The binder, a nanobody, covered a patch of loop and strand on a GIY-YIG nuclease family protein from Bacteroidota, along with the target's C-terminal tail. This surface mixed hydrophobic side chains with polar and charged ones.

Target sequence: MSFVYVIESLVDQTWYTGIALDVERRLKKHNVGKNRFTKGHRPWKIIFTETHPDWESARKREKYLKSASGKRWLSKYLDEHGGDTEFPGGLRHAGTESHTGTKTYF

Starting nanobody: QVQLVETGGGLVQPGGSLRLSCTASGFTFSDNYINWVRQAPGKGLEWLSGIPPSGNTKYYADSVKGRFTISRDNAKNTLYLQMNSLQPDDTAVYFCAKAKLERKFYYDEGMPSLYWGQGTQVTVSS

Every structure and outcome here was computed, and none was measured at the bench. Residues are numbered sequentially along each chain, not by an antibody scheme.

At the start, the binder's framework met target Leu10, Val11 and Phe106, CDR1 and CDR2 reached target Lys45, and CDR3 ran across target Asp12, Thr14, Trp15 and His41. Each candidate was made from the best design so far, called the parent, and compared with it.

## Candidate 1: position 112

Phenylalanine in place of Pro112 in CDR3 gave a predicted loss. Proline had nestled among target Val11, Asp12, His41 and Phe106. The candidate could not be placed reliably, perhaps because the larger ring did not fit there.

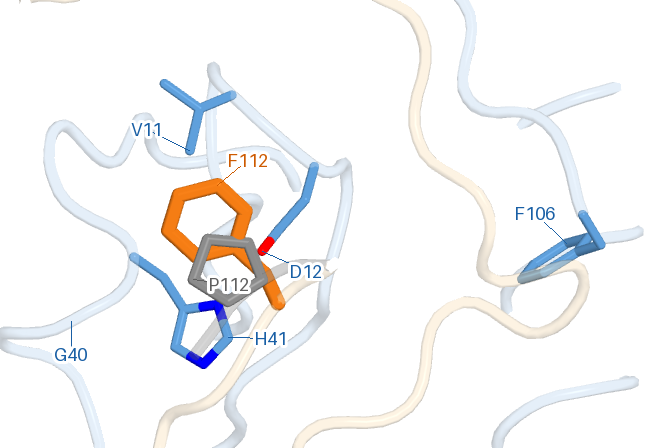
Phenylalanine (orange) in place of Pro112 (gray), with target Val11, Asp12, His41 and Phe106 (blue). Dashes in these pictures mark polar contacts in a single prediction; only those that persist from model to model count as bonds in the text.

## Candidate 2: position 107

With glycine in place of Tyr107 in CDR3, predicted binding was reduced. Tyrosine had only grazed target Thr14, Trp15 and Tyr16, yet the pose became uncertain without it. Those faint contacts did not explain the loss.

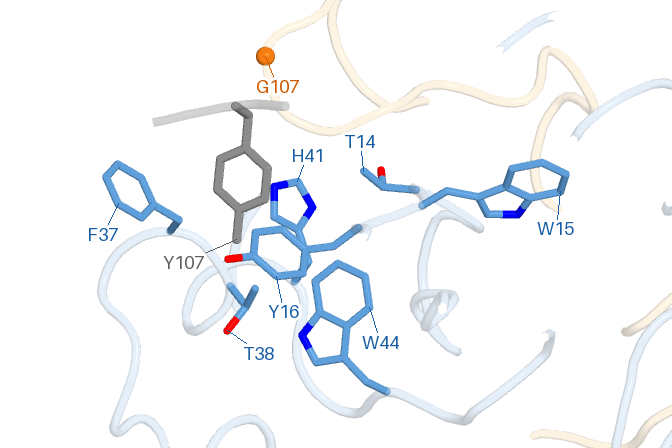
Glycine in place of Tyr107, near target Thr14, Trp15 and Tyr16.

## Candidate 3: position 99

Asparagine in place of Ala99 in CDR3 was computed to be favorable. It kept alanine's contact with target Asp12 and added a hydrogen bond to target Gln13, suggesting that an amide suited this polar spot better than a methyl group. This candidate became the parent.

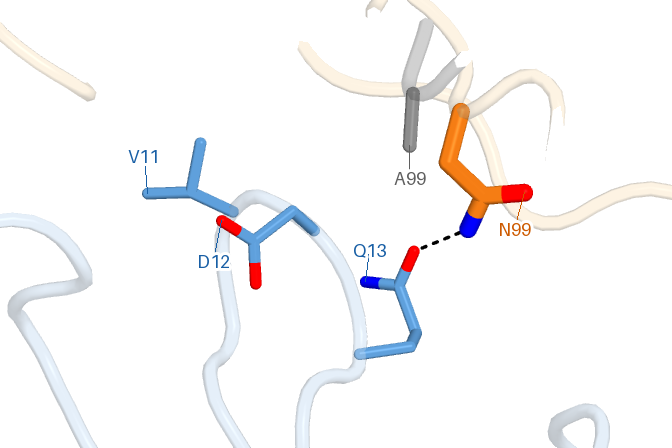
Asparagine in place of Ala99, beside target Val11, Asp12 and Gln13.

## Candidate 4: position 33

Leucine in place of Tyr33 in CDR1 brought a large predicted loss. Tyrosine had hydrogen-bonded to the backbone of target Leu10 and rested against Leu10, Gln13 and Phe87. Leucine's shorter reach and lack of a hydroxyl may explain why no dependable pose emerged.

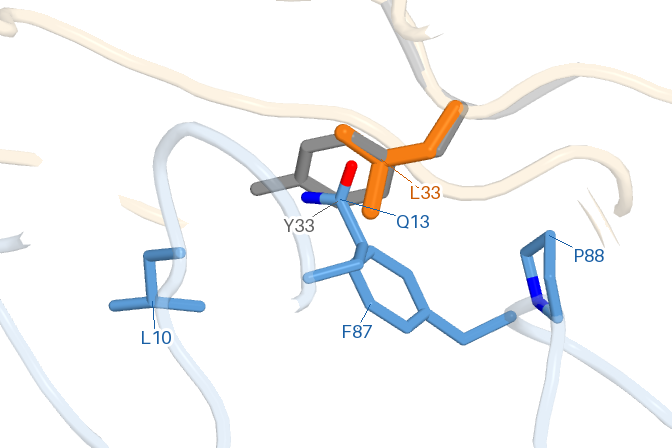
Leucine in place of Tyr33, overlaid on the parent's pose near target Leu10, Gln13 and Phe87.

## Candidate 5: positions 35 and 112

Valine in place of Asn35 in CDR1, together with asparagine in place of Pro112, increased predicted affinity. Position 35 gave up a hydrogen bond to the backbone of target Val11, while Asn112 formed hydrogen bonds to target Thr14 and the Asp12 backbone. The pose shifted, and binder Trp47 gained a hydrogen bond to the backbone of target Leu10. Neither substitution could be credited alone, and both were carried forward.

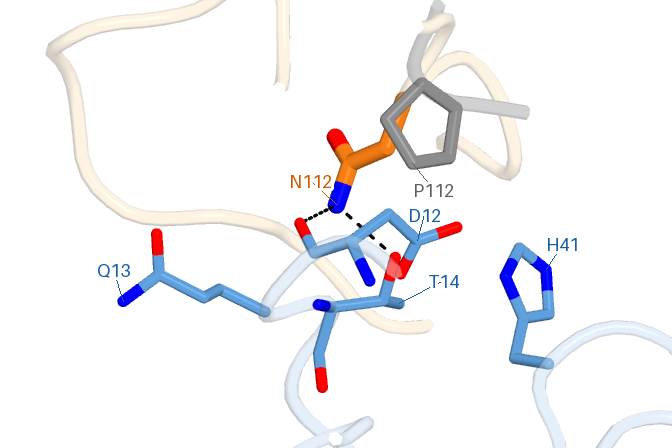
Asparagine in place of Pro112, with target Asp12, Thr14 and His41.

## Candidate 6: position 107

Arginine in place of Tyr107 left predicted binding essentially unchanged. In this parent, tyrosine touched target Tyr16 and Phe37 and shared a backbone hydrogen bond with Trp15. In a shifted pose, arginine lay against target Trp15 and formed a salt bridge with Glu8, apparently an even trade. The parent was kept.

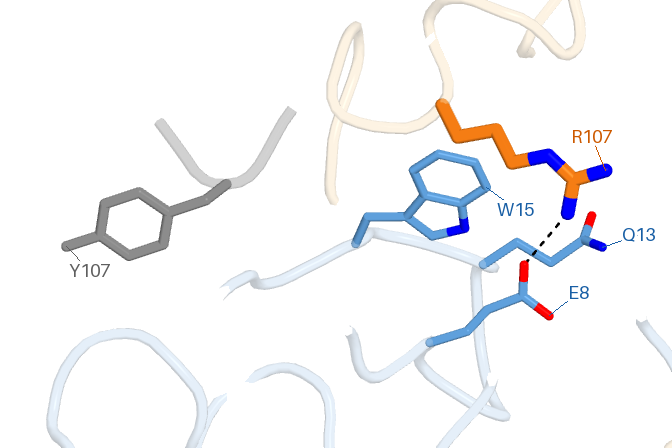
Arginine in place of Tyr107, with the parent overlaid on the new pose near target Glu8, Gln13 and Trp15.

## Candidate 7: position 114

Phenylalanine in place of Leu114 in CDR3 was computed to be strongly unfavorable. Leucine had contacted target Asp12 and Phe106, but phenylalanine kept only Asp12, and framework contacts with target Lys103 and Tyr105 disappeared. The rigid ring may have unsettled the target's tail.

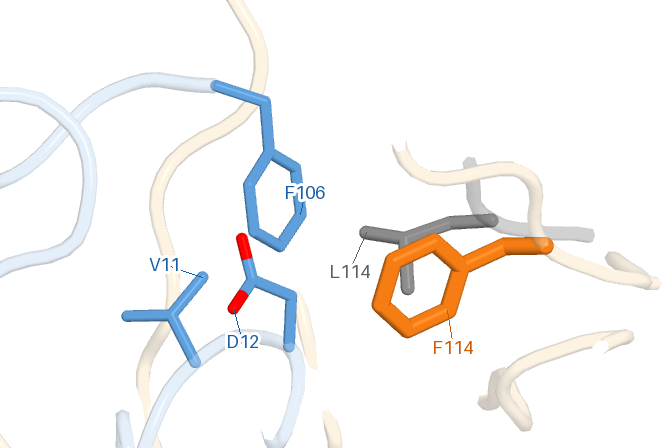
Phenylalanine in place of Leu114, with target Val11, Asp12 and Phe106.

## Candidate 8: position 104

Glycine in place of Lys104 in CDR3 produced a predicted gain. Lysine had merely brushed target Ser75, whereas glycine made a backbone-to-backbone hydrogen bond with target Gln13. As the pose moved, binder Arg103 gained a salt bridge with target Glu8, although binder Asn99 and Asn112 lost their bonds to the target's Asp12 backbone. Glycine's flexibility plausibly let the loop settle against the strand. This became the new parent.

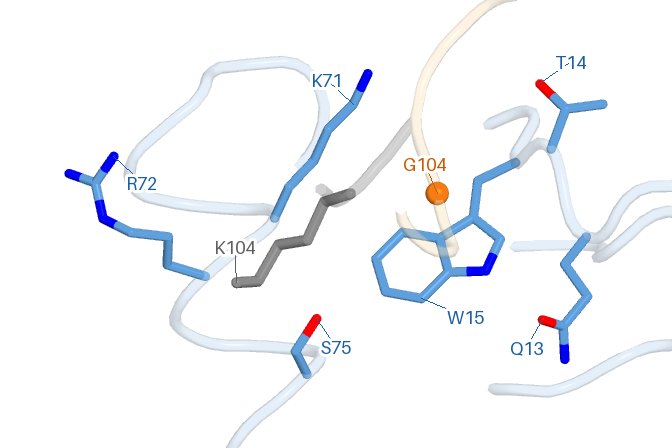
Glycine in place of Lys104, with target Gln13, Trp15 and Ser75.

## Candidate 9: position 35

With tyrosine in place of Val35, the candidate was expected to be a much weaker binder. Valine had made only glancing contact with target Leu10 and Val11, but light contact need not mean spare room. The variant had no reliable pose, possibly because of crowding.

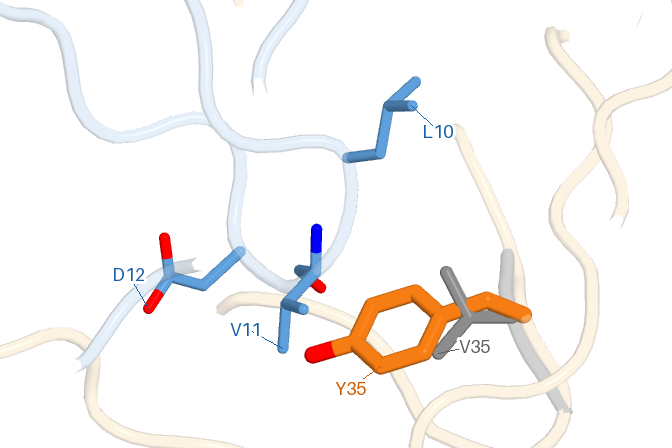
Tyrosine in place of Val35, overlaid on the parent's pose near target Leu10, Val11 and Asp12.

## Candidate 10: position 103

Glycine in place of Arg103 in CDR3 sharply decreased predicted affinity. Arginine had stretched along target Gln13 and Trp15 and paired its charge with Glu8. Removing the side chain probably sacrificed both roles, and the binder's placement became uncertain.

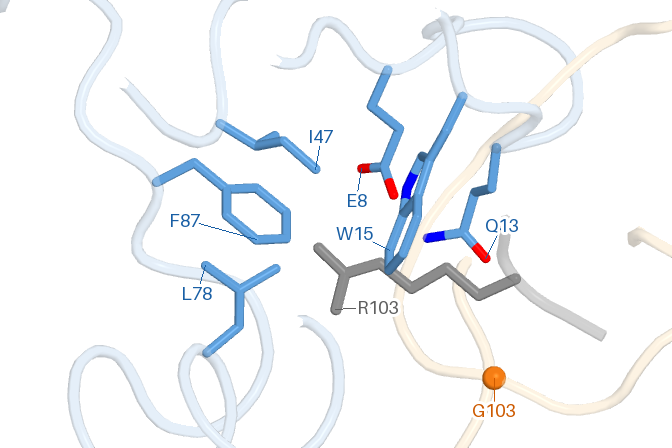
Glycine in place of Arg103, overlaid on the parent's pose near target Glu8, Gln13 and Trp15.

## Candidate 11: position 104

Alanine in place of Gly104 greatly reduced predicted binding. Glycine's backbone had bonded to that of target Gln13, and with alanine no trustworthy pose remained. Since lysine also fared worse than glycine, this position may need a close approach or backbone shape that even a methyl group hinders.

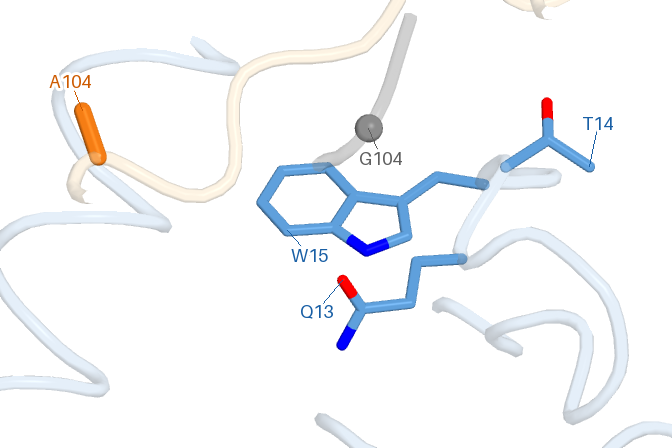
Alanine in place of Gly104, overlaid on the parent's pose near target Gln13, Thr14 and Trp15.

## Candidate 12: position 52

Tyrosine in place of Pro52 in CDR2 was computed to be roughly neutral. Proline had scarcely reached target Asp84, while tyrosine leaned on Asp84 and Lys45 and hydrogen-bonded to Glu8 and Lys45. The new bonds may only have repaid the cost of displacing water. The substitution was not carried forward.

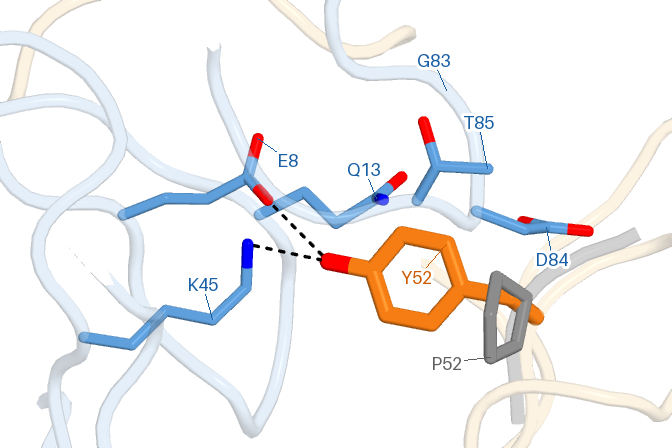
Tyrosine in place of Pro52, with target Glu8, Lys45 and Asp84.

## Candidate 13: position 105

Glycine in place of Phe105 in CDR3 gave a large predicted gain. Both residues hydrogen-bonded to target Thr14 through their backbone, so the local contact did not explain it. Elsewhere, binder Asn99 regained its bond to the backbone of target Asp12, and binder Glu109 formed a salt bridge with target Arg36. Shedding the ring may have let the loop seat better. This candidate became the parent.

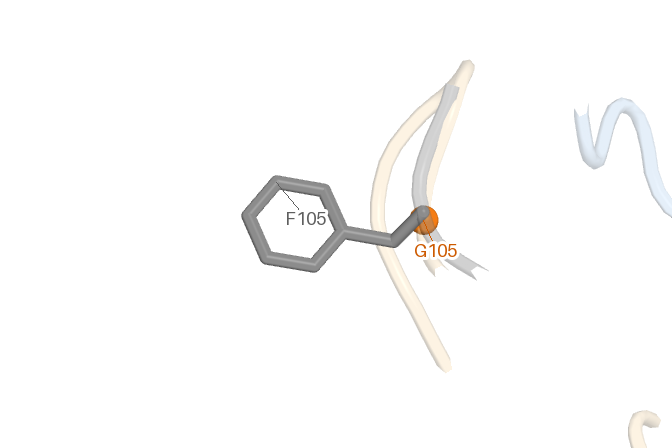
Glycine in place of Phe105, with no target residue near enough to be drawn.

## Candidate 14: positions 33 and 103

Arginine in place of Tyr33, combined with aspartate in place of Arg103, was computed to be highly unfavorable. Tyrosine had engaged target Leu10 and Gln13, and Arg103 had paired with target Glu8, which aspartate would likely repel. No clear pose emerged, and the two effects could not be separated.

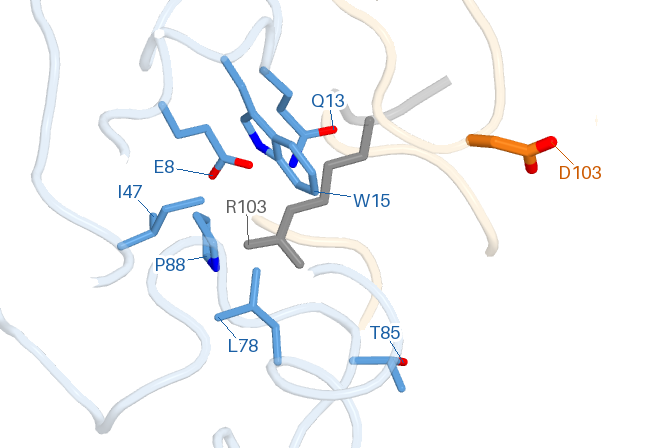
Aspartate in place of Arg103, overlaid on the parent's pose near target Glu8, Gln13 and Trp15.

## Candidate 15: position 107

With isoleucine in place of Tyr107, predicted affinity decreased. Tyrosine's contacts with target Thr14 and His41 gave way to a backbone hydrogen bond to His41, and binder Glu109 lost its salt bridge with target Arg36. Given the earlier glycine and arginine results, a long side chain may help here. The parent stayed.

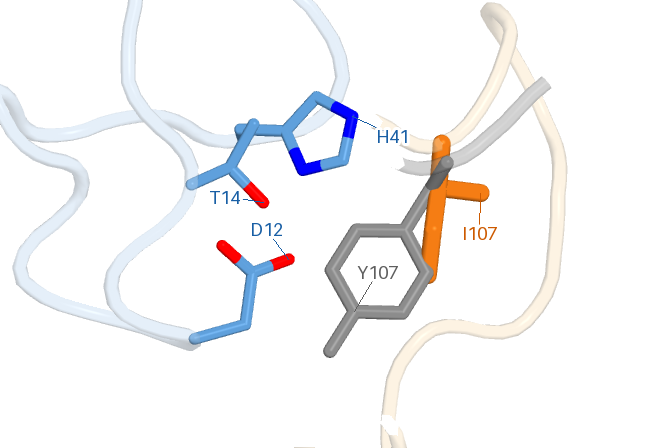
Isoleucine in place of Tyr107, with target Asp12, Thr14 and His41.

## Candidate 16: position 114

Valine in place of Leu114 led to a large predicted loss. Leucine had bridged target Val11, Asp12 and Phe106, but the shorter valine only skimmed the first two. The pose shifted, and framework contacts with target Tyr105 and Phe106 were lost. As with phenylalanine, changing leucine's shape seemed to loosen the tail.

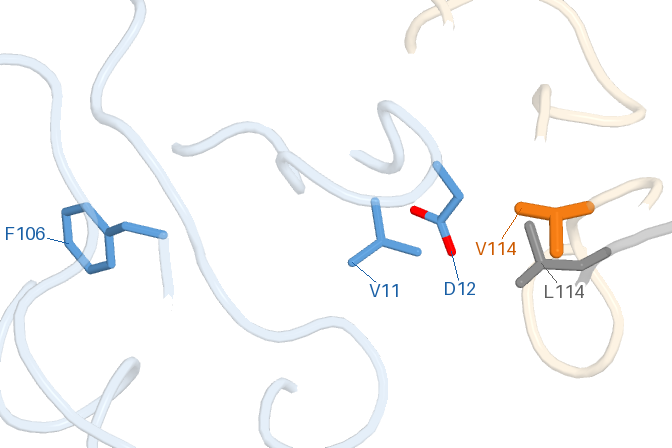
Valine in place of Leu114, with target Val11, Asp12 and Phe106.

## Candidate 17: positions 33 and 114

With phenylalanine in place of Tyr33 and valine in place of Leu114, the candidate was expected to be a far weaker binder. Tyrosine had bonded to the backbone of target Leu10 and leucine had reached target Phe106, but the variant could not be positioned reliably. Valine alone had already been very costly, so the effect of removing tyrosine's hydroxyl remained unknown.

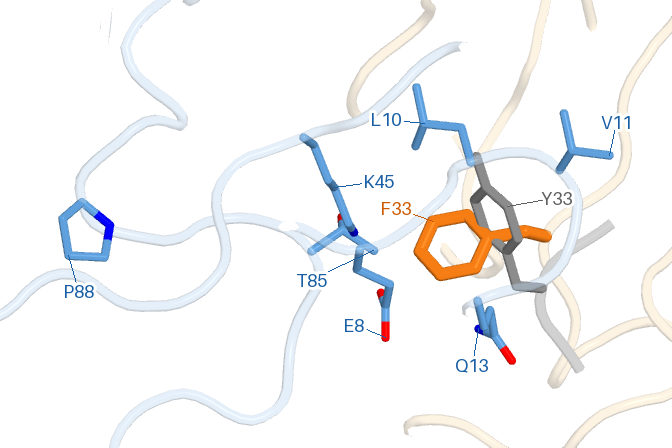
Phenylalanine in place of Tyr33, with target Leu10, Gln13 and Lys45.

## What the predictions favored

Candidate 13 was the best overall, with predicted binding far better than the start. It carried valine in place of Asn35, asparagine in place of both Ala99 and Pro112, and glycine in place of both Lys104 and Phe105.

Final nanobody: QVQLVETGGGLVQPGGSLRLSCTASGFTFSDNYIVWVRQAPGKGLEWLSGIPPSGNTKYYADSVKGRFTISRDNAKNTLYLQMNSLQPDDTAVYFCAKNKLERGGYYDEGMNSLYWGQGTQVTVSS

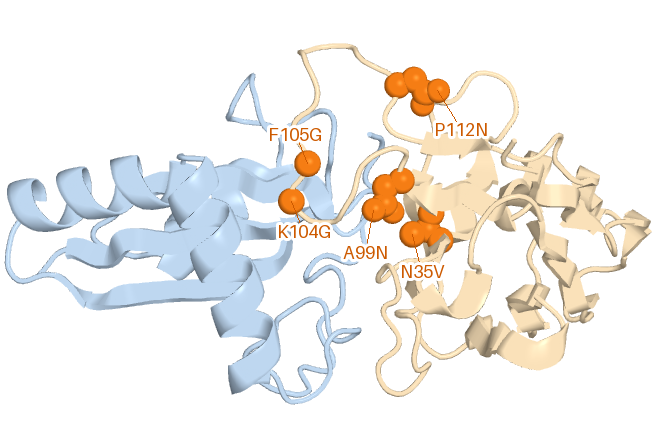
The final complex, with the target pale blue, the binder pale orange and side chains that differ from the start as orange spheres.

The predictions favored hydrophobic cover for target Leu10, Val11 and Phe106, supplied by binder Tyr33 and Leu114 with framework Val37, Leu45 and Trp47. Beside that patch they favored polar partners: an amide at binder position 99 for target Asp12 and Gln13, and arginine at 103 for target Glu8. Binder Glu109 likewise paired with target Arg36. Glycine was preferred at binder positions 104 and 105, where the backbone bonded to the target's strand, and tyrosine or arginine at 107. Binder Val35 and Asn112 were supported only as a pair.

On the binder, the predictions argued against the aromatic rings tried at 35, 112 and 114, shorter side chains at 33, 103, 107 and 114, and even a methyl group at 104. Extra contacts alone, as at position 52, did not ensure a predicted gain.